Side-chain substitutions in a minibinder against a Bacteroidota acetyltransferase

A helix-borne leucine, with a glutamate and a lysine nearby, marks the site addressed on this acetyltransferase from Bacteroidota. The binder is a 73-residue miniprotein. All structures and binding outcomes here are computer predictions, not measurements.

Target sequence: MVTPFSIQIQLENSQVRLIPVQQDDFERLYAVAKDPRVWEQHPNKNRFERSVFENFFEGALLSKGAYLIQDKHSNEILGSTRFYNYNADEKAIFIGYTFYGTKTWGQGINPQVKKMMLDYVFDHVDIVYFHVGNTNERSKKAMEKLGAKKVRLEEVAYHGEPNRINVLYAIRKEAYRDR

Starting binder: SEEEQQKALKSLMLEVLDLFPNESDREKALAYMKKNAKTVEELLKLLKEKDFNNKLKSMMSPEGVKKLEEILQ

Predicted complex (target, then binder):
């Protein structure tokens, strides 16, 4: 579906920068993604393998909504996240495909990234959805802290990978802005 | 080399797909191009076929159509 607003706009705060992913970013992002620990709770644990990550990265390019997450002071790439699957009928979009190198975990980076993305996208949509792997307890806790509500289990198609059962979470614009 | 040729093929596919504003159309077109073209020459030939060319253009903005025509020059 065609998005009526940009999902390729650079976003930033005082600590991090979200930069639209381009084709020549593969090696910089793979340097983070090649650590198998990154993927242990993700739908496909094999994404650290180069050929599997090539398919993941292809999906990122096809979405046109993928971001490098960059530390603003060191310029290091911390990970990636993505806007995808805009639905015009609901005025809804997904955020997901989020991962960070293990050195970034526990440093409060993901809440900042989600805030930047939600602050921007709620000017344009009414609902943000997330798919979380059924066994990904870290992401489930992050969704609860974000104020997202469980909707249902559903089968999710991933670009170039087997389908997986995920939990669908949702945040409505009004609930987000009343916080 | 074959590696260089496959890299060039992939790069051309992605360049064309970048012209599609709709995410699902990009996914479908990529699958079709991968099935029907194994070389840059075959991909260029496929992109110039009347029915496929017209279908691609129907999925693009006027600016995207112009860029596609430039790629195929």
């Amino acid at each position: 579906m065609v998005t009526p607003f940009s999902i390729q706009i650079q976003l930033e705060n005082s600590q991090v920068r979200l930069i639209p992913v381009q084709q020549d970013d593969f090696e910089r992002l793979y340097a983070v993604a090649k650590d198998p620990r990154v993927w242990e709770q993700h739908p496909n644990k094999n994404r650290f393998e180069r050929s599997v990550f090539e398919n993941f990265f292809e999906g990122a390019l096809l979405s046109k909504g993928a971001y490098l997450i960059q530390d603003k002071h060191s310029n290091e790439i911390l990970g990636s996240t993505r806007f995808y699957n805009y639905n015009a009928d609901e005025k809804a979009i997904f955020i997901g495909y989020t991962f960070y190198g293990t050195k970034t975990w526990g440093q409060g980076i993901n809440p900042q990234v989600k805030k930047m993305m939600l602050d921007y996208v709620f000017d344009h949509v009414d609902i943000v959805y997330f798919h979380v792997g059924n066994t990904n307890e870290r992401s489930k806790k992050a969704m609860e802290k974000l104020g997202a509500k469980k909707v249902r289990l559903e089968e999710v198609a991933y670009h170039g990978e087997p389908n997986r059962i995920n939990v669908l979470y949702a945040i409505r614009k009004e609930a987000y802005r009343d916080r | 080399s074959e590696e260089e040729q496959q890299k060039a093929l992939k790069s051309l596919m992605l360049e064309v797909l970048d012209l599609f504003p709709n995410e699902s159309d990009r996914e479908k077109a990529l699958a079709y191009m991968k099935k029907n073209a194994k070389t840059v020459e075959e991909l260029l030939k496929l992109l110039k076929e009347k029915d496929f060319n017209n279908k691609l253009k129907s999925m693009m903005s006027p600016e995207g159509v112009k860029k596609l025509e430039e790629i195929l020059q």

That leucine is target Leu62, and binder Leu17, Arg26, Glu27 and Leu30 initially surround it. On either side, binder Asp18 pairs with target Lys64, and binder Lys34 with target Glu58. Each mutant is made from, and compared with, the best binder so far, called the template.

1. The Glu27Tyr mutant is predicted to be far better able to bind the target. Glutamate rests against target Leu62 and His159 and hydrogen-bonds to the histidine. Tyrosine gives up that bond but keeps both neighbours, whose surfaces probably suit an aromatic ring better than a carboxylate. This mutant becomes the template.

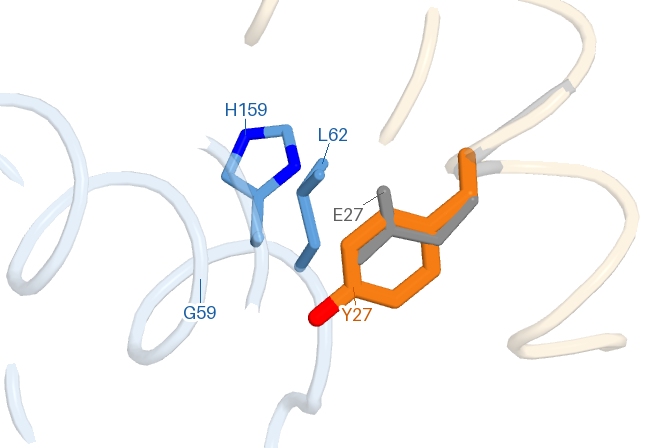
Glu27Tyr, with the old side chain gray, the new one orange, and target Gly59, Leu62 and His159 blue. Dashes in these pictures mark polar contacts in a single prediction; a bond that most other predictions lack is treated as absent in the text.

2. With Glu2Lys and Tyr27Ser, computed affinity falls sharply. Position 2 has no lasting target contact in either form, while serine only grazes target Leu62 and His159. Loss of the ring's packing is the likelier cause, though the substitutions are not separated.

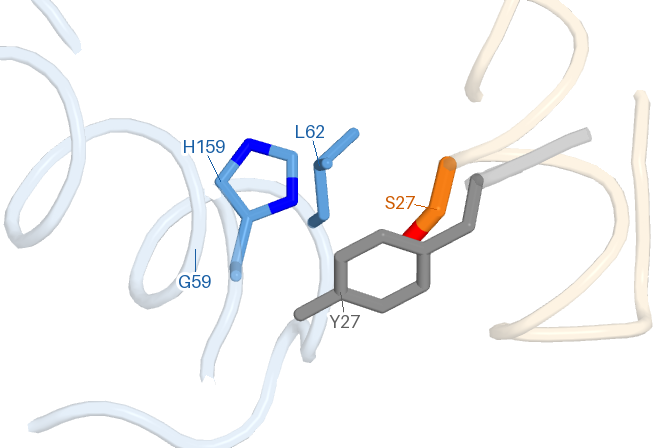
Tyr27Ser beside target Gly59, Leu62 and His159.

3. The mutant carrying Leu17Tyr and Leu30Gln is expected to bind far less tightly than the template. The leucines lie against target Leu62 and Glu58, respectively. The mutant cannot be placed reliably, so crowding at 17 and added polarity at 30 remain only possible explanations.

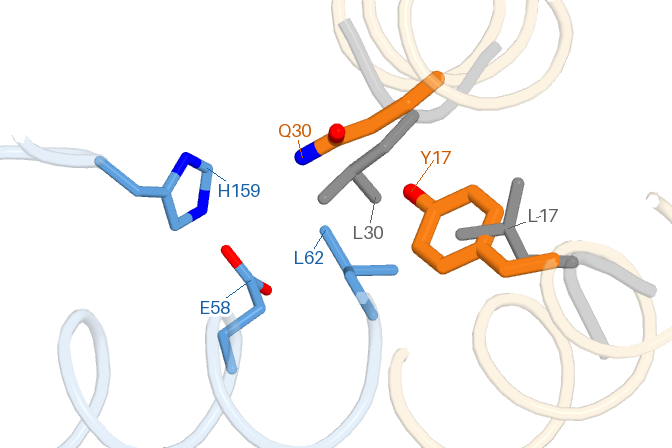
Leu17Tyr and Leu30Gln overlaid on the template's pose, with target Glu58, Leu62 and His159.

4. Modelled together, Leu14Tyr and Arg26Tyr appear to impair binding severely. Leu14 touches target Gln23 and Leu61, while Arg26 hydrogen-bonds to the backbone of target Leu62 and Ser63. No dependable complex emerges. Tyrosine cannot reproduce arginine's spread of hydrogen-bond donors, but either substitution could be responsible.

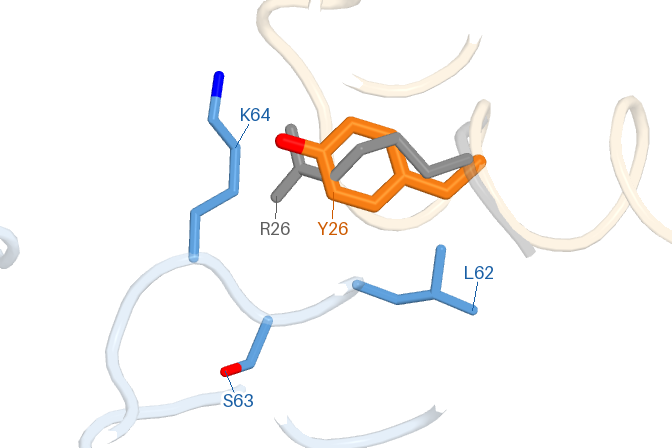
Arg26Tyr overlaid on the template's pose, with target Leu62, Ser63 and Lys64.

5. Grafting Phe20Ile and Asn22Ser onto the template improves its predicted grip. In this binder loop, Phe20 brushes target Lys64, whereas isoleucine makes no steady contact. Serine keeps asparagine's hydrogen bond to the target Met1 backbone but loses its packing there. These contacts do not explain the gain. Both substitutions are carried forward.

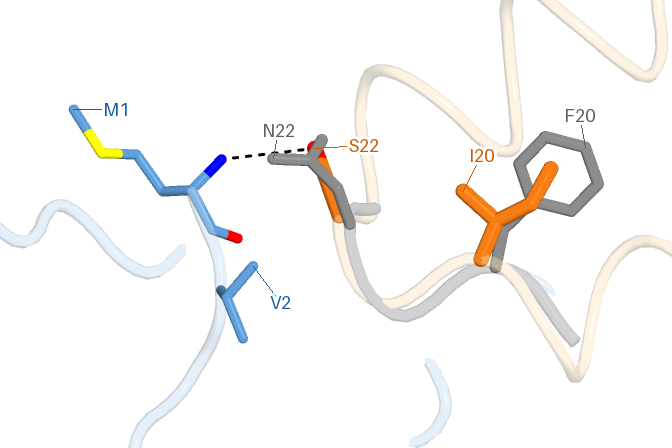
Phe20Ile and Asn22Ser with target Met1 and Val2.

6. For this binder, Leu17Glu with Arg26Glu greatly hinders modelled binding. Both original residues lean on target Leu62, and the mutant's placement is uncertain. Carboxylates plausibly suit that nonpolar surface poorly, and glutamate cannot donate arginine's hydrogen bonds to the target backbone.

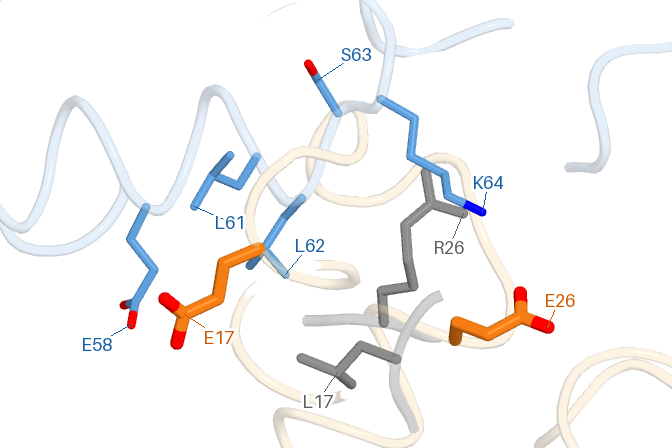
Leu17Glu and Arg26Glu overlaid on the template's pose, with target Glu58, Leu62, Ser63 and Lys64.

7. Glu23Ser and Leu30Gln are predicted to leave the binder far less able to bind. Binder Glu23 lies against target Ser63 and Tyr84 and hydrogen-bonds to the Asn85 backbone; Leu30 meets target Glu58. The new contacts are unresolved. Serine may be too short to reach Asn85, although Leu30Gln, shared with mutant 3, is also suspect.

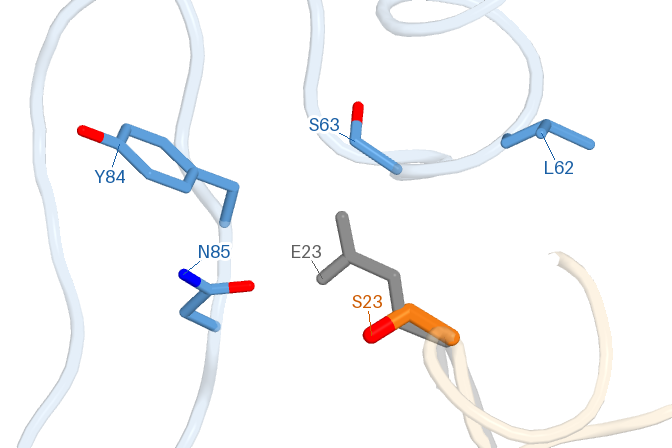
Glu23Ser overlaid on the template's pose, with target Ser63, Tyr84 and Asn85.

8. With Glu23Tyr and Arg26Met, computed affinity drops steeply. Both original residues hydrogen-bond to the target backbone, at Asn85 and at Leu62 and Ser63, respectively. No trustworthy arrangement is found for the mutant, perhaps because both anchors are disturbed at once.

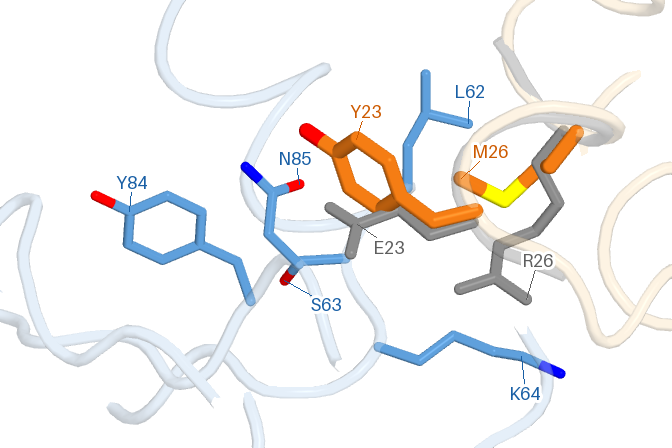
Glu23Tyr and Arg26Met overlaid on the template's pose, with target Leu62, Ser63 and Asn85.

9. The mutant carrying Lys10Arg and Leu17Ala is expected to bind more tightly than the template. Lys10 has no steady partner, but arginine forms salt bridges with target Glu54 and Glu58. Alanine largely withdraws from target Leu62. Elsewhere, binder Ser11 gains a backbone hydrogen bond to target Gln23, Leu14 trades target Leu61 for Glu58, and Glu23 leaves target Tyr84. The first helix seems to settle differently, and either substitution may contribute. Both enter the template.

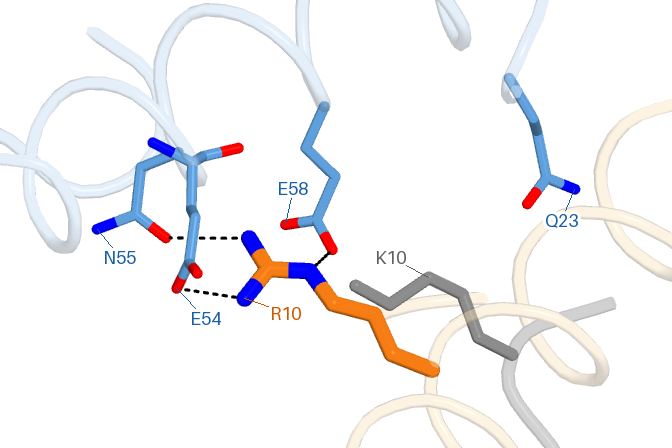
Lys10Arg with target Gln23, Glu54, Asn55 and Glu58.

10. Modelled alone, the reversal Ala17Leu appears to impair binding. Leucine, like alanine, now only skims target Leu62, while Arg10 loses its bridge to target Glu54, Ser11 its backbone bond to target Gln23, and Leu14 its packing on target Glu58. Alanine therefore earns its place in this template, perhaps by giving the helix room to make those contacts.

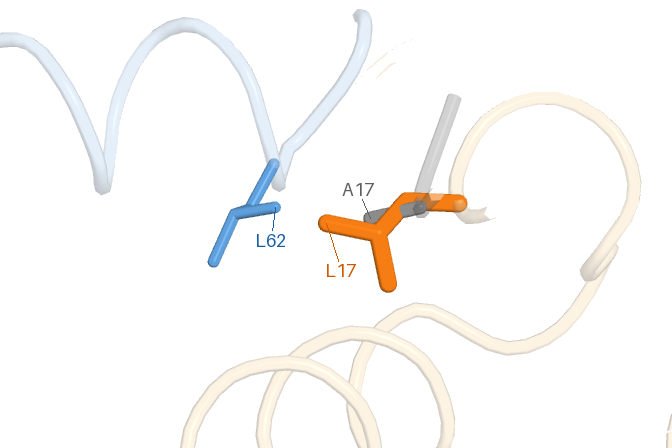
Ala17Leu beside target Leu62.

11. Grafting Leu30Asp onto the template loosens its predicted grip. Aspartate still touches target Leu62 but brings negative charge close to target Glu58. Despite new contacts from binder Leu14 and Glu23, the Arg10 bridge to target Glu54 and the Ser11 backbone bond disappear. Repulsion is a reasonable explanation.

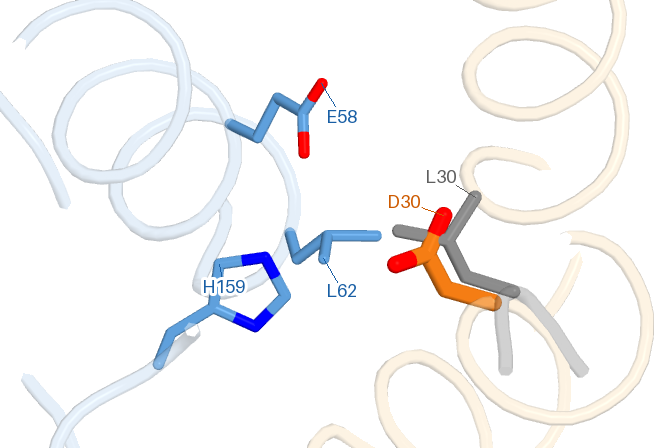
Leu30Asp with target Glu58, Leu62 and His159.

12. For this binder, Glu23His greatly hinders modelled binding. Glutamate rests on target Ser63 and bonds to the Asn85 backbone, whereas the mutant has no reliable placement. This lone substitution shows that position 23 matters, probably because the shorter, stiffer histidine cannot present a hydrogen-bond acceptor in the same place.

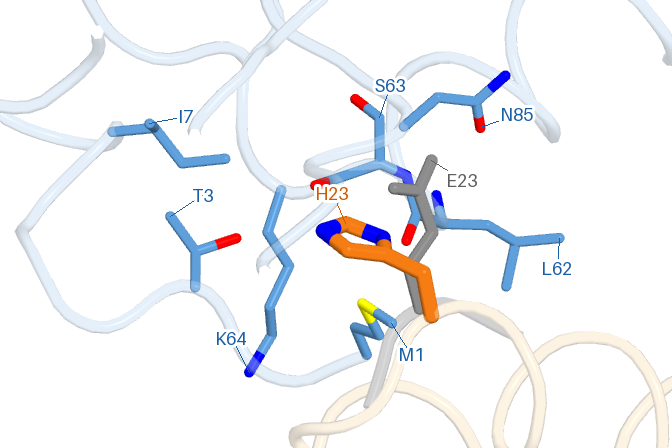
Glu23His overlaid on the template's pose, with target Met1, Ser63 and Asn85.

13. Leu14Phe and Tyr27Trp are predicted to leave the binder far less able to bind. Phenylalanine keeps target Gln23 and Glu58 and adds Leu61 and Leu62; tryptophan keeps tyrosine's partners. Yet Arg10 loses target Glu54, and Ser11 its backbone bond. One or both larger rings may displace the first helix, so wider contact need not mean better fit.

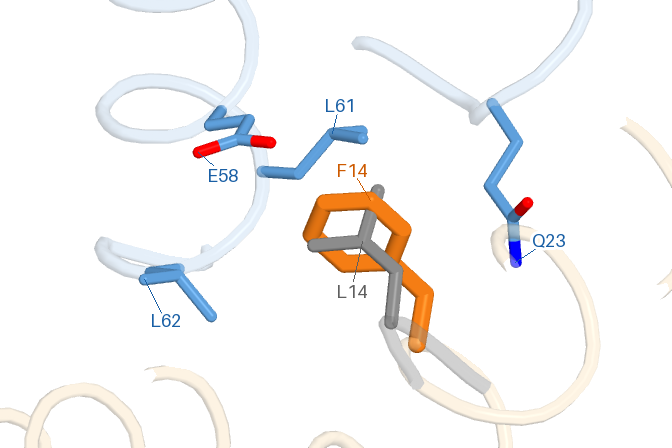
Leu14Phe with target Gln23, Glu58, Leu61 and Leu62.

14. With Ser11His and Arg26Glu, computed affinity is much lower. Ser11 hydrogen-bonds to target Gln23, and Arg26 to the target backbone, but their replacements cannot be located with confidence. Arg26Glu also features in mutant 6, which makes it a likely contributor without clearing the histidine.

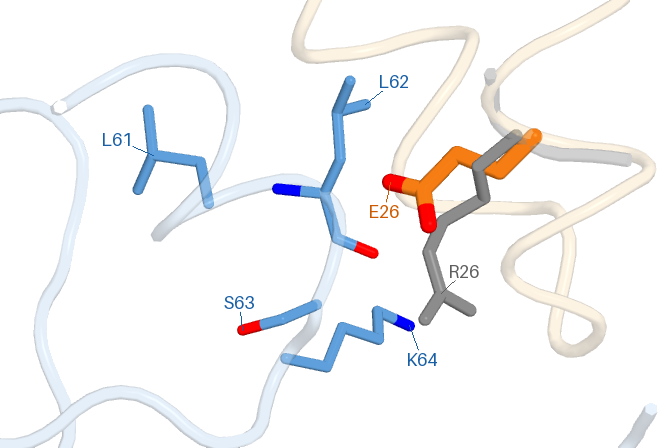
Arg26Glu overlaid on the template's pose, with target Leu61, Leu62, Ser63 and Lys64.

15. The mutant carrying Asp18Tyr and Arg26Met is expected to bind far less tightly than the template. No convincing complex is obtained. Tyrosine lacks the charge for Asp18's salt bridge with target Lys64, and methionine lacks Arg26's donors for the target backbone, so either loss could matter.

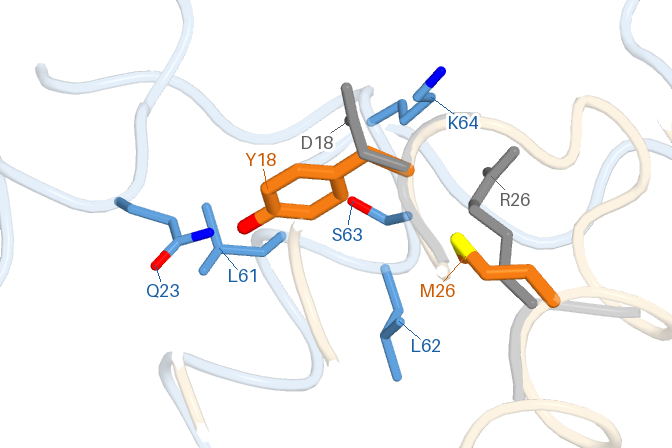
Asp18Tyr and Arg26Met overlaid on the template's pose, with target Leu62, Ser63 and Lys64.

16. Modelled alone, Arg26Lys appears to impair binding. Lysine keeps the charge and the packing on target Leu62, but not the bonds to the Leu62 and Ser63 backbone. The binder shifts: its Lys7 meets target Gln23 in place of Leu14, its Glu3 approaches the like-charged target Asp24, and Arg10 loses target Glu54. Arginine's value seems to lie in its hydrogen-bonding geometry more than its charge.

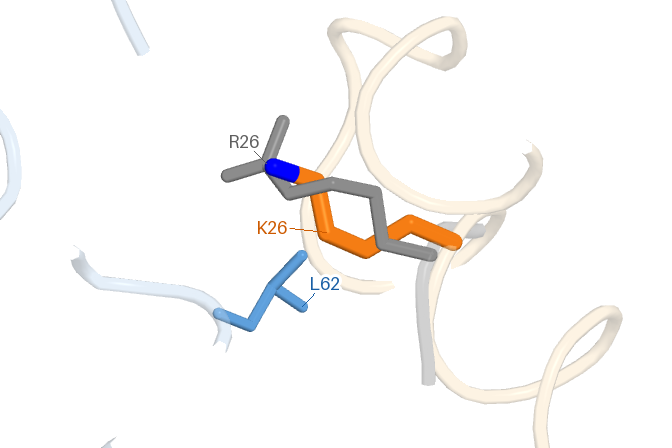
Arg26Lys beside target Leu62, with the template overlaid on the mutant's pose.

17. Grafting Ser11Leu and Pro21Tyr onto the template loosens its predicted grip. Leucine forfeits serine's hydrogen bonds to target Gln23 and scarcely reaches it, while tyrosine rests on target Val2 as proline does. Binder Tyr27 gains contacts with target Gly59, and Glu23 with target Tyr84. Lost hydrogen bonds or a more flexible loop may outweigh these additions.

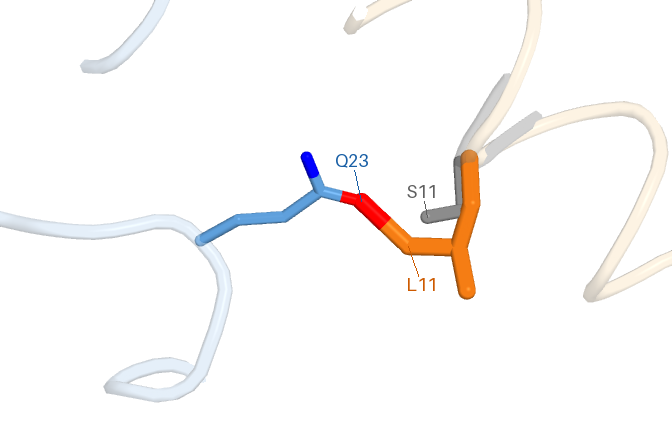
Ser11Leu beside target Gln23.

The best design is mutant 9, which carries Lys10Arg, Leu17Ala, Phe20Ile, Asn22Ser and Glu27Tyr. It is predicted to bind far better than the start, with a confidently modelled interface.

Final binder: SEEEQQKALRSLMLEVADLIPSESDRYKALAYMKKNAKTVEELLKLLKEKDFNNKLKSMMSPEGVKKLEEILQ

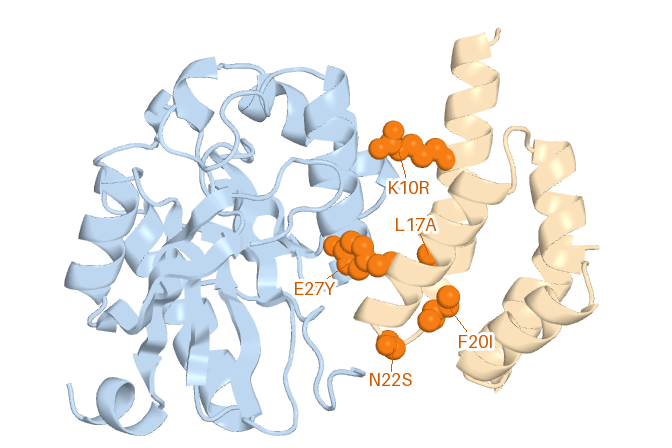
The final complex, with the target pale blue, the binder pale orange, and side chains that differ from the start as orange spheres.

The predictions favor a binder that covers target Leu62 with nonpolar surface and hydrogen-bonds to the backbone nearby. On the second helix, this means tyrosine at 27 against target Leu62 and His159, leucine at 30, arginine at 26 for the Leu62 and Ser63 backbone, and glutamate at 23 for the Asn85 backbone. On the first helix, a small alanine at 17 accompanies Arg10 pairing with target Glu54 and Glu58, and Ser11 and Leu14 meeting target Gln23. Binder Asp18 and Lys34 supply opposite charges for target Lys64 and Glu58, although no substitution isolates positions 10, 11, 14, 18 or 34.

The predictions disfavor acids at 27 or 30, histidine at 23, restoring leucine at 17, and replacing Arg26 even with lysine. Larger rings at 14 and 27 are also best avoided, at least in combination.